The target is TusB from Halomonadaceae, a subunit of the sulfurtransferase complex that helps bacteria add sulfur to transfer RNA.

Target sequence: MLHILNKPPHSDAAVQMLNALSNGDSVVLIEDGVQAALYPEWQGWATSAASIFMLAEDAISRGIHSIAITHGLPLIEMDGFVALTEQHEQIISWY

The site combines helix, strand and loop residues. Glu31, Glu57, Asp58, Asp79 and Glu86 make it acidic, while Ile4, Leu55, Met78, Phe81, Val82, Ile91 and Ile92 offer greasy patches.

The binder is a nanobody, numbered sequentially along the chain shown. Three loops, CDR1, CDR2 and CDR3, supply most of its contacts.

Starting sequence: DVQLQASGGGSVQAGGSLRLSCVASQNNINYFLFGWYRQVPGSQRERVALILKDYIRYAGSVEGRFTISRDNAKNSIYLQMNNLKPEDSAVYYCRANPRFLYWGQGTQVTVSS

Predicted starting complex, target first:
């Protein structure tokens, strides 16, 4: 399943998403969801159930792209995001 | 939930134009991924065009000829298809991802030589 989250890591939406993750899931953090780069303690970074990516374009527009690079946090470009939406039969947005 | 209504298909001579429409039932489509896909029988669906907010991408085979656009007031996305070629003949599907992934019913496009 592909999860899309546009809310910050301590939001109810982010907590509900983390509780719904299963092995083989992917997560794309968009918009305010890229704020997770500012919270190294976020439990999403510790999960092994899913691959979590930040949309690079939103990280750039919100001024956190260099923080993500410095900390080795996963970034995904728009073409990679589109590919994920085509690789998963089920997609859920958390907002 | 989003309900998608695709229309505007038909038959046209090569070099002609068609405009496909897809109407979404949910407001605020600016935060959703919208796309047009096409399928020829016996093949997988292929991406034709997509829009996410203001980001737009086209398949190389249609770039310069097709234009995706949206009208947020009407909750609609469009595909303007110009200079149509016989290889553009397919069933065209619209797709949206507001909360769950939805596909519209297909609309047939047929381009004659």
């Amino acid at each position: 399943m592909l999860h899309i989250l546009n809310k910050p890591p301590h939001s109810d939406a982010a907590v509900q998403m983390l509780n719904a993750l299963s092995n083989g899931d992917s997560v794309v953090l968009i918009e305010d969801g890229v704020q997770a780069a500012l919270y190294p303690e976020w439990q999403g970074w510790a999960t092994s159930a899913a691959s979590i990516f930040m949309l690079a374009e939103d990280a750039i527009s919100r001024g956190i792209h260099s923080i993500a690079i410095t900390h080795g946090l996963p970034l995904i470009e728009m073409d990679g995001f589109v590919a994920l939406t085509e690789q998963h039969e089920q997609i859920i947005s958390w907002y | 939930d989003v309900q998608l209504q695709a229309s505007g298909g038909g038959s046209v001579q090569a070099g002609g134009s068609l405009r496909l429409s897809c109407v979404a039932s949910q407001n605020n489509i600016n935060y959703f991924l919208f796309g047009w896909y096409r399928q020829v029988p016996g093949s997988q669906r292929e991406r034709v065009a997509l829009i996410l907010k203001d980001y737009i991408r086209y398949a190389g085979s249609v770039e310069g000829r097709f234009t995706i656009s949206r009208d947020n007031a009407k909750n609609s996305i469009y595909l303007q298809m110009n200079n149509l070629k016989p290889e553009d003949s397919a069933v065209y599907y619209c797709r949206a991802n507001p909360r769950f992934l939805y596909w519209g019913q297909g609309t047939q496009v047929t381009v004659s030589s």

Every structure and binding effect below is computed; however plausible, none has been measured. The starting sequence has no reliable predicted placement on the target, so its contacts are unknown.

## Round 1: positions 55, 99 and 100

The substitutions are tyrosine 55 to arginine in CDR2, with arginine 99 to lysine and phenylalanine 100 to valine in CDR3. What the old residues touch cannot be said. This variant should bind the target less tightly than the parent sequence, by prediction, so the parent stays. The new side chains have no trustworthy placement either, and contacts cannot explain the result.

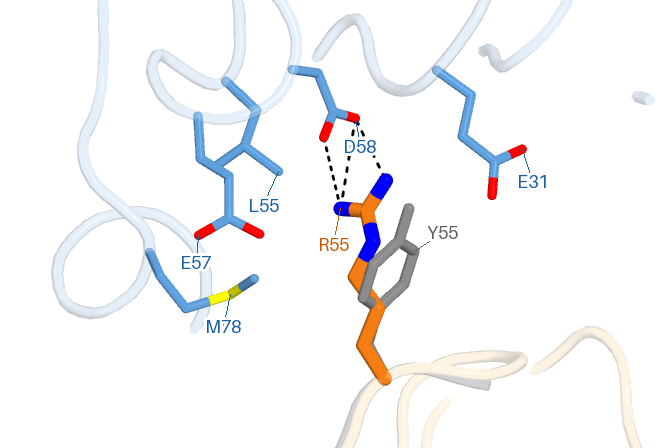
Tyrosine 55 to arginine, old side chain gray and new one orange, near the target's Glu31, Leu55, Glu57, Asp58 and Met78 in blue, with the old binder laid onto the new pose. The close-ups each come from a single predicted structure, whose polar contacts are dashed; the text follows the consensus of the predictions, so the two can differ.

## Round 2: positions 53, 97 and 101

Lysine 53 in CDR2 becomes arginine; in CDR3, asparagine 97 becomes isoleucine and leucine 101 becomes asparagine. The old contacts are again unknown. In the model, the variant engages the target more strongly than the parent does, and all three substitutions carry forward. Arg53 now forms salt bridges with the target's Glu57 and Asp58, while Ile97 and Asn101 pack against its Ile91. A likely reason is that positive charge and greasy surface now meet their complements, though the three shares cannot be separated.

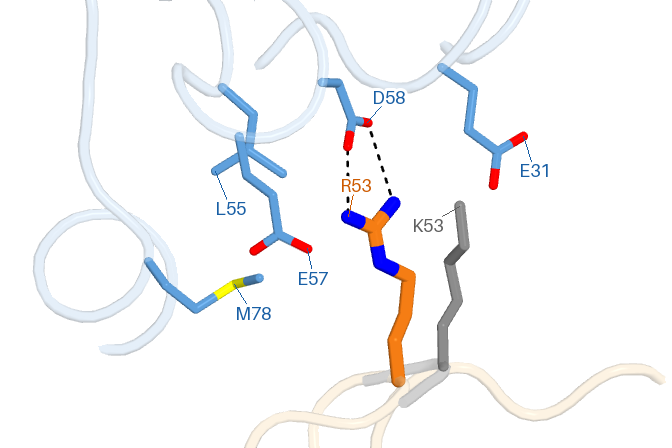
Lysine 53 to arginine, beside the target's Glu31, Leu55, Glu57, Asp58 and Met78.

## Round 3: positions 32, 52 and 99

The substitutions are phenylalanine 32 to tyrosine (CDR1), leucine 52 to histidine (CDR2) and arginine 99 to glutamine (CDR3). In the parent, Phe32 packs against the target's Ile4, Leu52 against Met78 and Phe81, and Arg99 against Tyr95, with a backbone-to-backbone hydrogen bond to Ser93. Predicted affinity: a loss, and the parent stays. Tyr32 gains a hydrogen bond to the target's Asp58 and His52 one to Glu57, but the binder shifts, Gln99 holds nothing steadily, and Ile97 leaves Ile91. The new polar contacts probably do not repay what the shift costs.

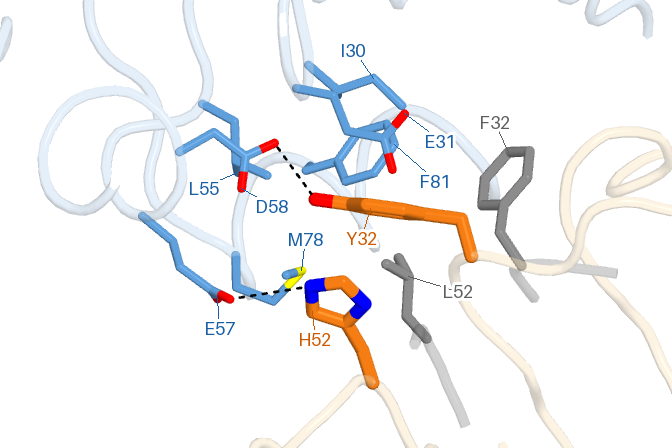
Phenylalanine 32 to tyrosine and leucine 52 to histidine, with the target's Ile30, Glu31, Leu55, Glu57, Asp58, Met78 and Phe81.

## Round 4: positions 33 and 95

Leucine 33 in CDR1 becomes isoleucine, and arginine 95 in CDR3 becomes proline. Both old residues pack on the target's Thr85; Arg95 also hydrogen-bonds to that residue's side chain and backbone. Judged against the parent, the predicted effect on binding is a reduction, so neither change is kept. Ile33 moves to the target's Phe81, Pro95 has no steady contact, and the pose shifts. Proline cannot replace arginine's side-chain hydrogen bonds, which plausibly contributes.

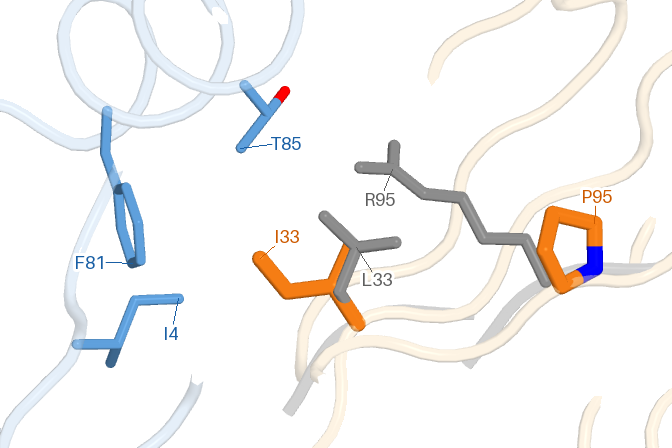
Arginine 95 to proline and leucine 33 to isoleucine, near the target's Ile4, Phe81 and Thr85, with the old binder laid onto the new pose.

## Round 5: positions 50, 52 and 57

Three CDR2 substitutions come together: leucine 50 to methionine, leucine 52 to isoleucine and arginine 57 to phenylalanine. Leu50 packs on the target's Val82, Leu52 on Met78 and Phe81, and Arg57 forms a salt bridge with Asp79. Introduced into the binder, they give a predicted affinity that is compromised; the parent stays. Ile52 and Phe57 both pack on the target's Met78 and Val82, but Met50 finds no steady partner. Phe57 has no charge to offer Asp79, a likely part of the cost.

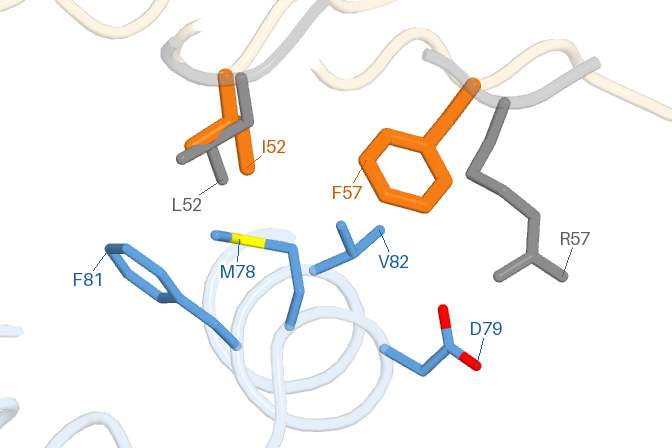
Leucine 52 to isoleucine and arginine 57 to phenylalanine, facing the target's Met78, Asp79, Phe81 and Val82.

## Round 6: positions 32 and 100

Phenylalanine 32 in CDR1 becomes tryptophan, and phenylalanine 100 in CDR3 becomes asparagine. The old rings pack on the target's Ile4 and Ile92 respectively. The predicted consequence is weakened binding, and the parent stays. Trp32 has no steady contact, and Asn100 only grazes the target's Ile91 and Ile92. A small polar side chain probably covers these isoleucines less well than an aromatic ring.

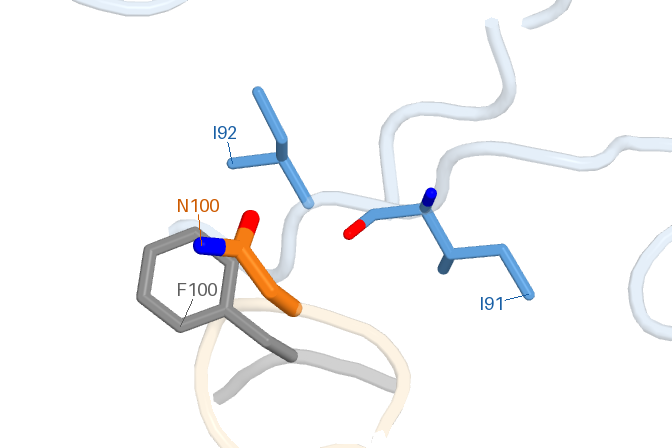
Phenylalanine 100 to asparagine, beside the target's Ile91 and Ile92.

## Round 7: positions 53 and 95

Arginine 53 in CDR2 and arginine 95 in CDR3 both become tyrosine. Arg53 bridges the target's Glu57 and Asp58; Arg95 packs on and hydrogen-bonds to Thr85. By prediction, the variant should bind the target far less tightly than the parent, which stays. No reliable placement remains, so new contacts cannot be read. Removing two positive charges from a binder facing an acidic surface is a plausible cause.

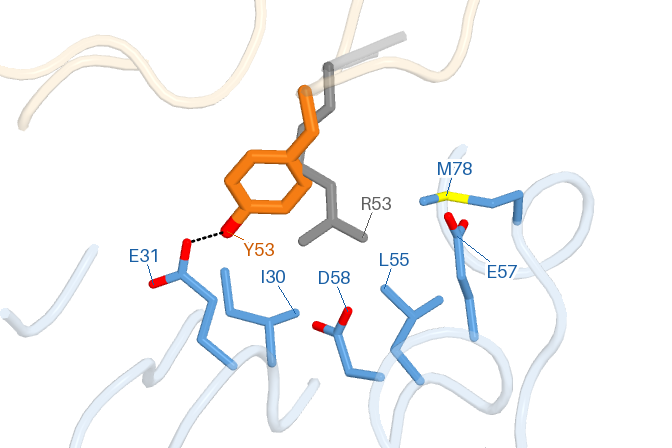
Arginine 53 to tyrosine, near the target's Ile30, Glu31, Leu55, Glu57, Asp58 and Met78.

## Round 8: positions 52, 54 and 55

CDR2 takes leucine 52 to tyrosine, aspartate 54 to serine and tyrosine 55 to aspartate. Leu52 packs on the target's Met78 and Phe81. Asp54 sits near Glu57, a like charge, while Tyr55 packs on Met78 and hydrogen-bonds to Asp79. The modelled variant engages the target less strongly than the parent does, and nothing is kept. Tyr52 retains only Met78, and Ser54 touches nothing steadily. Asp55 now lies close to the target's Glu57, where repulsion between negative charges probably hurts.

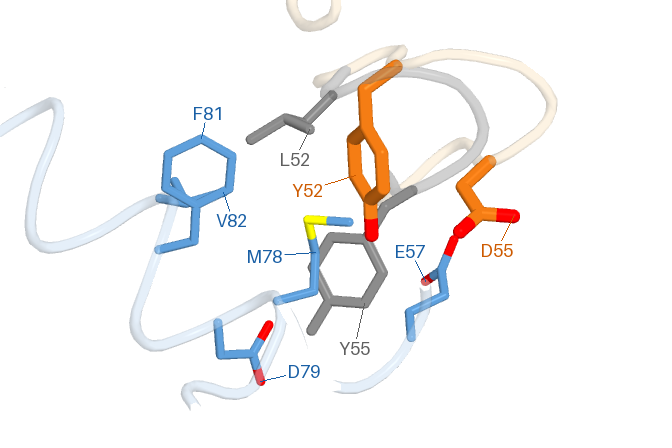
Leucine 52 to tyrosine and tyrosine 55 to aspartate, with the target's Glu57, Met78, Asp79, Phe81 and Val82.

## Round 9: positions 53, 57 and 99

The substitutions are arginine 53 to asparagine and arginine 57 to histidine in CDR2, and arginine 99 to methionine in CDR3. The first two arginines form salt bridges, Arg53 with the target's Glu57 and Asp58, Arg57 with Asp79. Arg99 packs on Tyr95 and pairs backbone to backbone with Ser93. Predicted affinity: a large loss, so the parent stays. The model yields no dependable placement. Giving up both salt bridges at once may be why, but the contacts cannot confirm it.

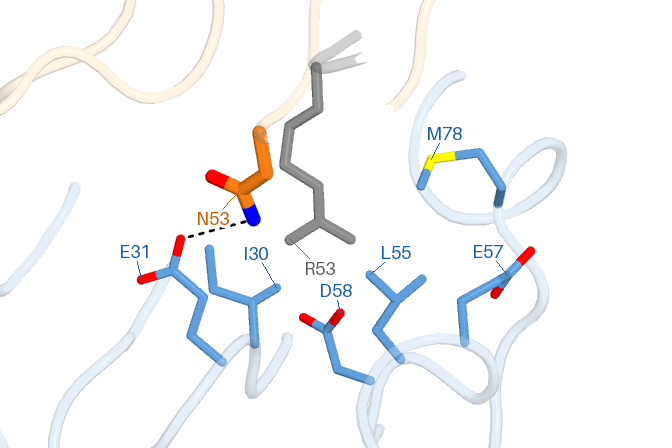
Arginine 53 to asparagine, near the target's Ile30, Glu31, Leu55, Glu57, Asp58 and Met78.

## Round 10: positions 33, 57 and 101

Leucine 33 (CDR1) becomes tyrosine, arginine 57 (CDR2) histidine, and asparagine 101 (CDR3) arginine. Leu33 packs on the target's Thr85, Arg57 bridges Asp79, and Asn101 packs on Ile91. The effect on binding, judged against the parent, is a predicted reduction; the parent stays. Tyr33 only brushes Thr85, and Arg101 only brushes the target's Glu89 and Gln90. His57 makes no steady contact, and the lost salt bridge to Asp79 is a likely contributor.

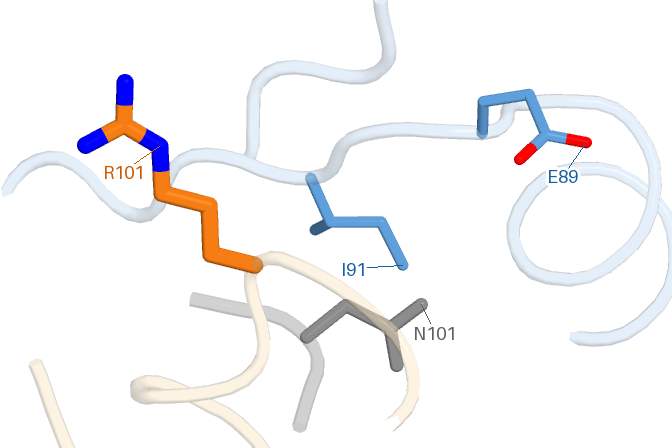
Asparagine 101 to arginine, beside the target's Glu89 and Ile91.

## Round 11: positions 55, 98 and 100

Tyrosine 55 in CDR2 becomes phenylalanine; in CDR3, proline 98 becomes alanine and phenylalanine 100 becomes tyrosine. Tyr55 packs on the target's Met78 and hydrogen-bonds to Asp79, Pro98 grazes Ser93, and Phe100 packs on Ile92. Introduced together, they give a predicted affinity that is greatly improved, and all three carry forward. Phe55 loses the hydrogen bond but packs on the target's Met78, Asp79 and Val82. The backbone of Ala98 hydrogen-bonds to Ser93, and Tyr100 keeps Ile92. Broader greasy packing by Phe55 may help, but no variant isolates it.

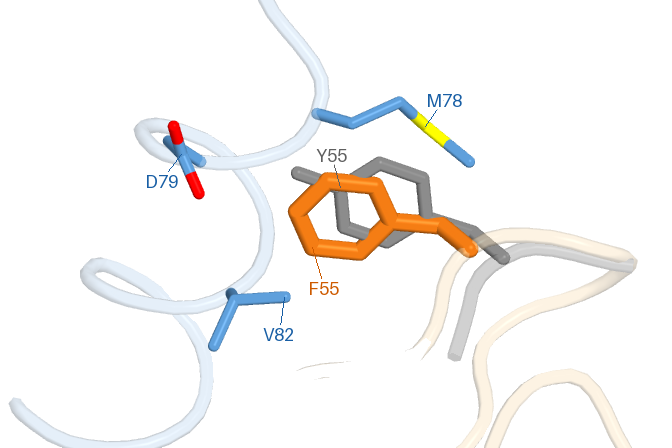
Tyrosine 55 to phenylalanine, against the target's Met78, Asp79 and Val82.

## Round 12: positions 95 and 101

In CDR3, arginine 95 becomes histidine and asparagine 101 becomes isoleucine. Arg95 packs on and hydrogen-bonds to the target's Thr85. Asn101 packs on Ile91, and its side chain hydrogen-bonds to the backbone of Glu89. The predicted consequence is severely weakened binding, and the parent stays. His95 has no steady contact; Ile101 packs on the target's Gln90 and Ile91 but cannot hydrogen-bond through its side chain. Lost polar contacts at both positions are the likely cause.

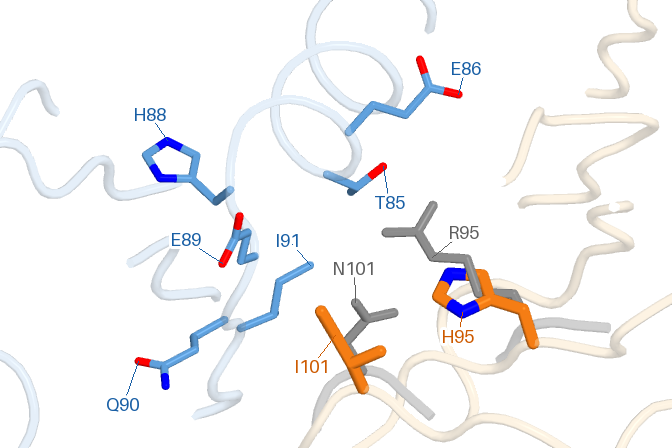
Asparagine 101 to isoleucine and arginine 95 to histidine, with the target's Thr85, Glu86, His88, Glu89, Gln90 and Ile91.

## Round 13: positions 52, 55 and 101

Leucine 52 becomes glycine and phenylalanine 55 leucine in CDR2, while asparagine 101 becomes valine in CDR3. Leu52 covers the target's Met78 and Phe81; Phe55 covers Met78, Asp79 and Val82. Asn101 holds Ile91 and the backbone of Glu89. By prediction, this variant should bind the target much less tightly than the parent, which stays. No placement is reliable. Glycine has no side chain with which to cover Met78 and Phe81, one plausible weakness among three changes.

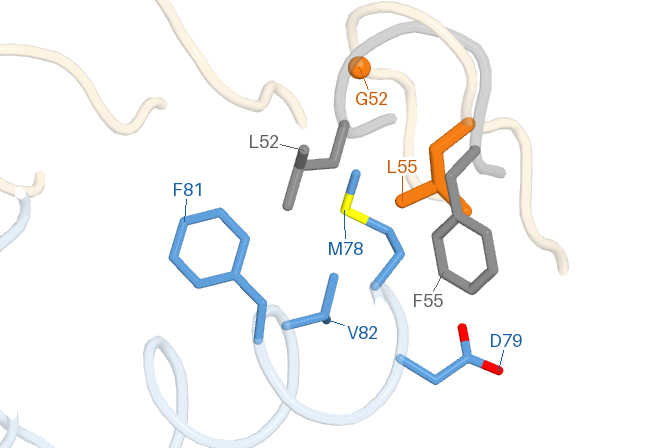
Phenylalanine 55 to leucine and leucine 52 to glycine, near the target's Met78, Asp79, Phe81 and Val82.

## Round 14: positions 52, 53 and 100

CDR2 takes leucine 52 to tyrosine and arginine 53 to lysine; CDR3 takes tyrosine 100 to histidine. Leu52 packs on the target's Met78 and Phe81, Arg53 bridges Glu57 and Asp58, and Tyr100 packs on Ile92. In the model, the variant engages the target less strongly than the parent does, and the parent stays. Yet Tyr52 adds packing on the target's Leu55 and a hydrogen bond to Asp58, Lys53 bridges Glu31 and Asp58, and His100 keeps Ile92 and bonds to the backbone of Ile91. The contacts do not account for the loss, unless Lys53 suffers from lying near the binder's own Arg62, a like charge.

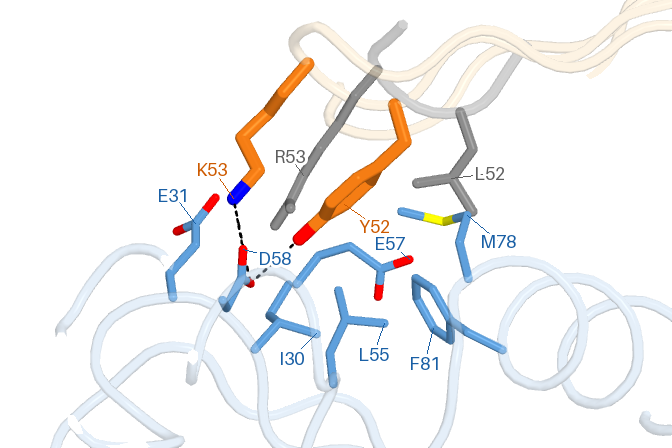
Leucine 52 to tyrosine and arginine 53 to lysine, with the target's Ile30, Glu31, Leu55, Glu57, Asp58, Met78 and Phe81.

## Round 15: positions 50 and 53

Both substitutions are in CDR2: leucine 50 to isoleucine and arginine 53 to glutamine. Leu50 packs on the target's Val82, and Arg53 bridges Glu57 and Asp58. Predicted affinity: parity, so the parent stays. Ile50 keeps Val82. Gln53 merely skims the target's Glu31, Leu55, Asp58 and Met78, yet Phe32 gains packing on Tyr95. Perhaps a polar side chain that can still reach this area is tolerable without a charge.

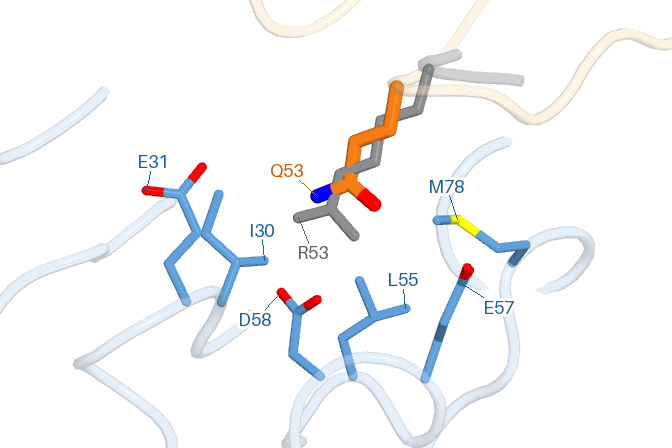
Arginine 53 to glutamine, near the target's Ile30, Glu31, Leu55, Glu57, Asp58 and Met78.

## Round 16: positions 32, 33 and 97

CDR1 takes phenylalanine 32 to isoleucine and leucine 33 to serine; CDR3 takes isoleucine 97 to serine. Phe32 packs on the target's Ile30 and Ser93, Leu33 grazes Thr85, and Ile97 packs on Thr85 and Ile91. The effect on binding, judged against the parent, is a large predicted reduction, and the parent stays. The model offers no reliable placement. Two greasy side chains become small polar ones, a plausible cause, though the changes are not separated.

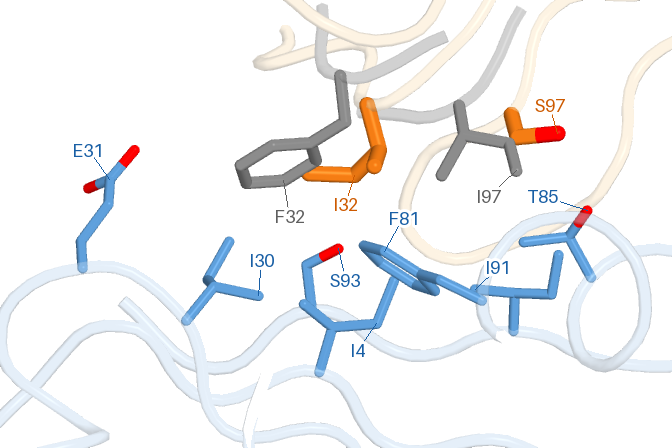
Phenylalanine 32 to isoleucine and isoleucine 97 to serine, with the target's Ile4, Ile30, Glu31, Phe81, Thr85, Ile91 and Ser93.

## Round 17: positions 53, 55 and 97

Arginine 53 becomes phenylalanine and phenylalanine 55 isoleucine in CDR2; isoleucine 97 becomes threonine in CDR3. Arg53 bridges the target's Glu57 and Asp58, Phe55 packs on Met78, Asp79 and Val82, and Ile97 on Thr85 and Ile91. Introduced into the binder, these give a predicted affinity that is badly compromised; the parent stays. The pose shifts: Phe53 packs on the target's Ile30 and Phe81, and Ile55 on Glu57 and Met78. Thr97 barely meets Ile91, perhaps because it is less greasy than isoleucine.

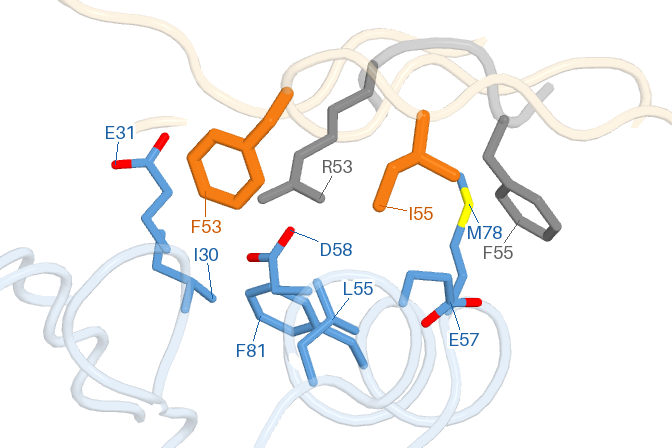
Arginine 53 to phenylalanine and phenylalanine 55 to isoleucine, near the target's Ile30, Glu31, Leu55, Glu57, Asp58, Met78 and Phe81.

## Round 18: positions 32 and 57

Phenylalanine 32 in CDR1 becomes leucine, and arginine 57 in CDR2 becomes lysine. Phe32 packs on the target's Ile30 and Ser93, while Arg57 bridges Asp79. The predicted consequence is strengthened binding, and both substitutions carry forward. Leu32 packs instead on the target's Ile4 and Phe81, and Lys57 keeps the salt bridge. A greasy side chain on greasy partners, with the charge at 57 preserved, fits the gain, but the two effects remain joined.

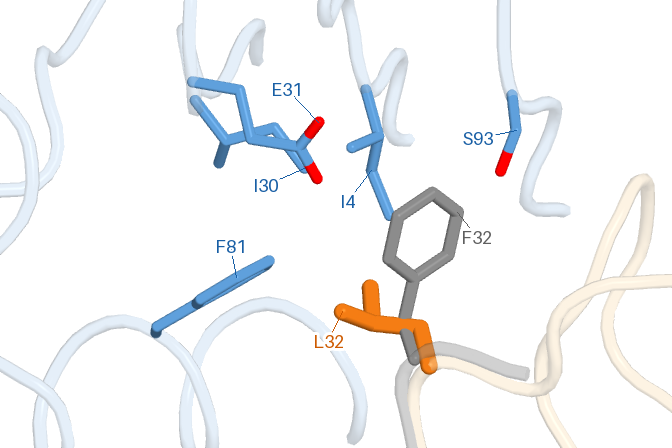
Phenylalanine 32 to leucine, with the target's Ile4, Ile30, Glu31, Phe81 and Ser93.

## The best design and its lessons

The variant from round 18 is the overall best, predicted to bind far more strongly than the starting sequence.

Final sequence: DVQLQASGGGSVQAGGSLRLSCVASQNNINYLLFGWYRQVPGSQRERVALILRDFIKYAGSVEGRFTISRDNAKNSIYLQMNNLKPEDSAVYYCRAIARYNYWGQGTQVTVSS

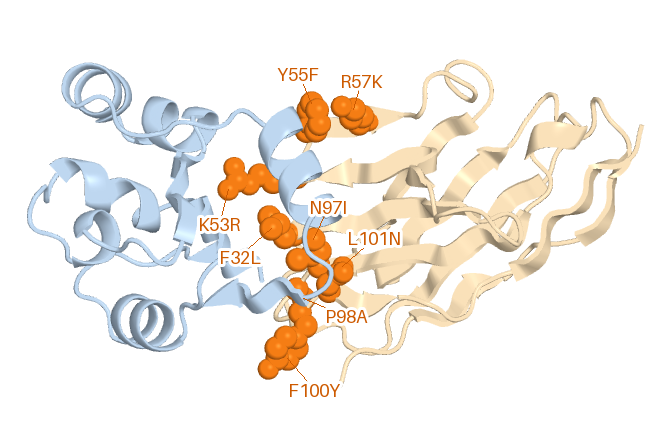
The whole final complex, target pale blue and binder pale orange, with side chains that differ from the start as orange spheres.

The predictions favor a binder that answers the target's acids with positive charge and its greasy patches with well-fitted hydrophobic side chains. At position 57, lysine or arginine can pair with the target's Asp79; phenylalanine and histidine lose that bridge, and both appear only in weaker variants. Arginine at 53 meets Glu31, Glu57 and Asp58, though glutamine's parity alongside another change warns against calling the charge essential. Arg95 looks valuable for its hydrogen bonds to Thr85: proline, tyrosine and histidine all accompany losses.

For packing, the predictions favor leucine at 52 over Met78 and Phe81, phenylalanine at 55 over Met78 and Val82, and isoleucine at 97 against Thr85 and Ile91. Leucine at 32 suits the final context, but isoleucine there accompanies a large loss, so greasiness alone is no guarantee. Position 100 favors an aromatic ring, tyrosine in the best design, against Ile92. Asparagine at 101 combines packing on Ile91 with a hydrogen bond to the backbone of Glu89, which isoleucine and valine cannot copy with their side chains.

What to avoid is negative charge near Glu57, small or polar replacements at the greasy contacts, and loss of several anchors at once. Most substitutions were tried in company, so these remain computed preferences, not isolated effects.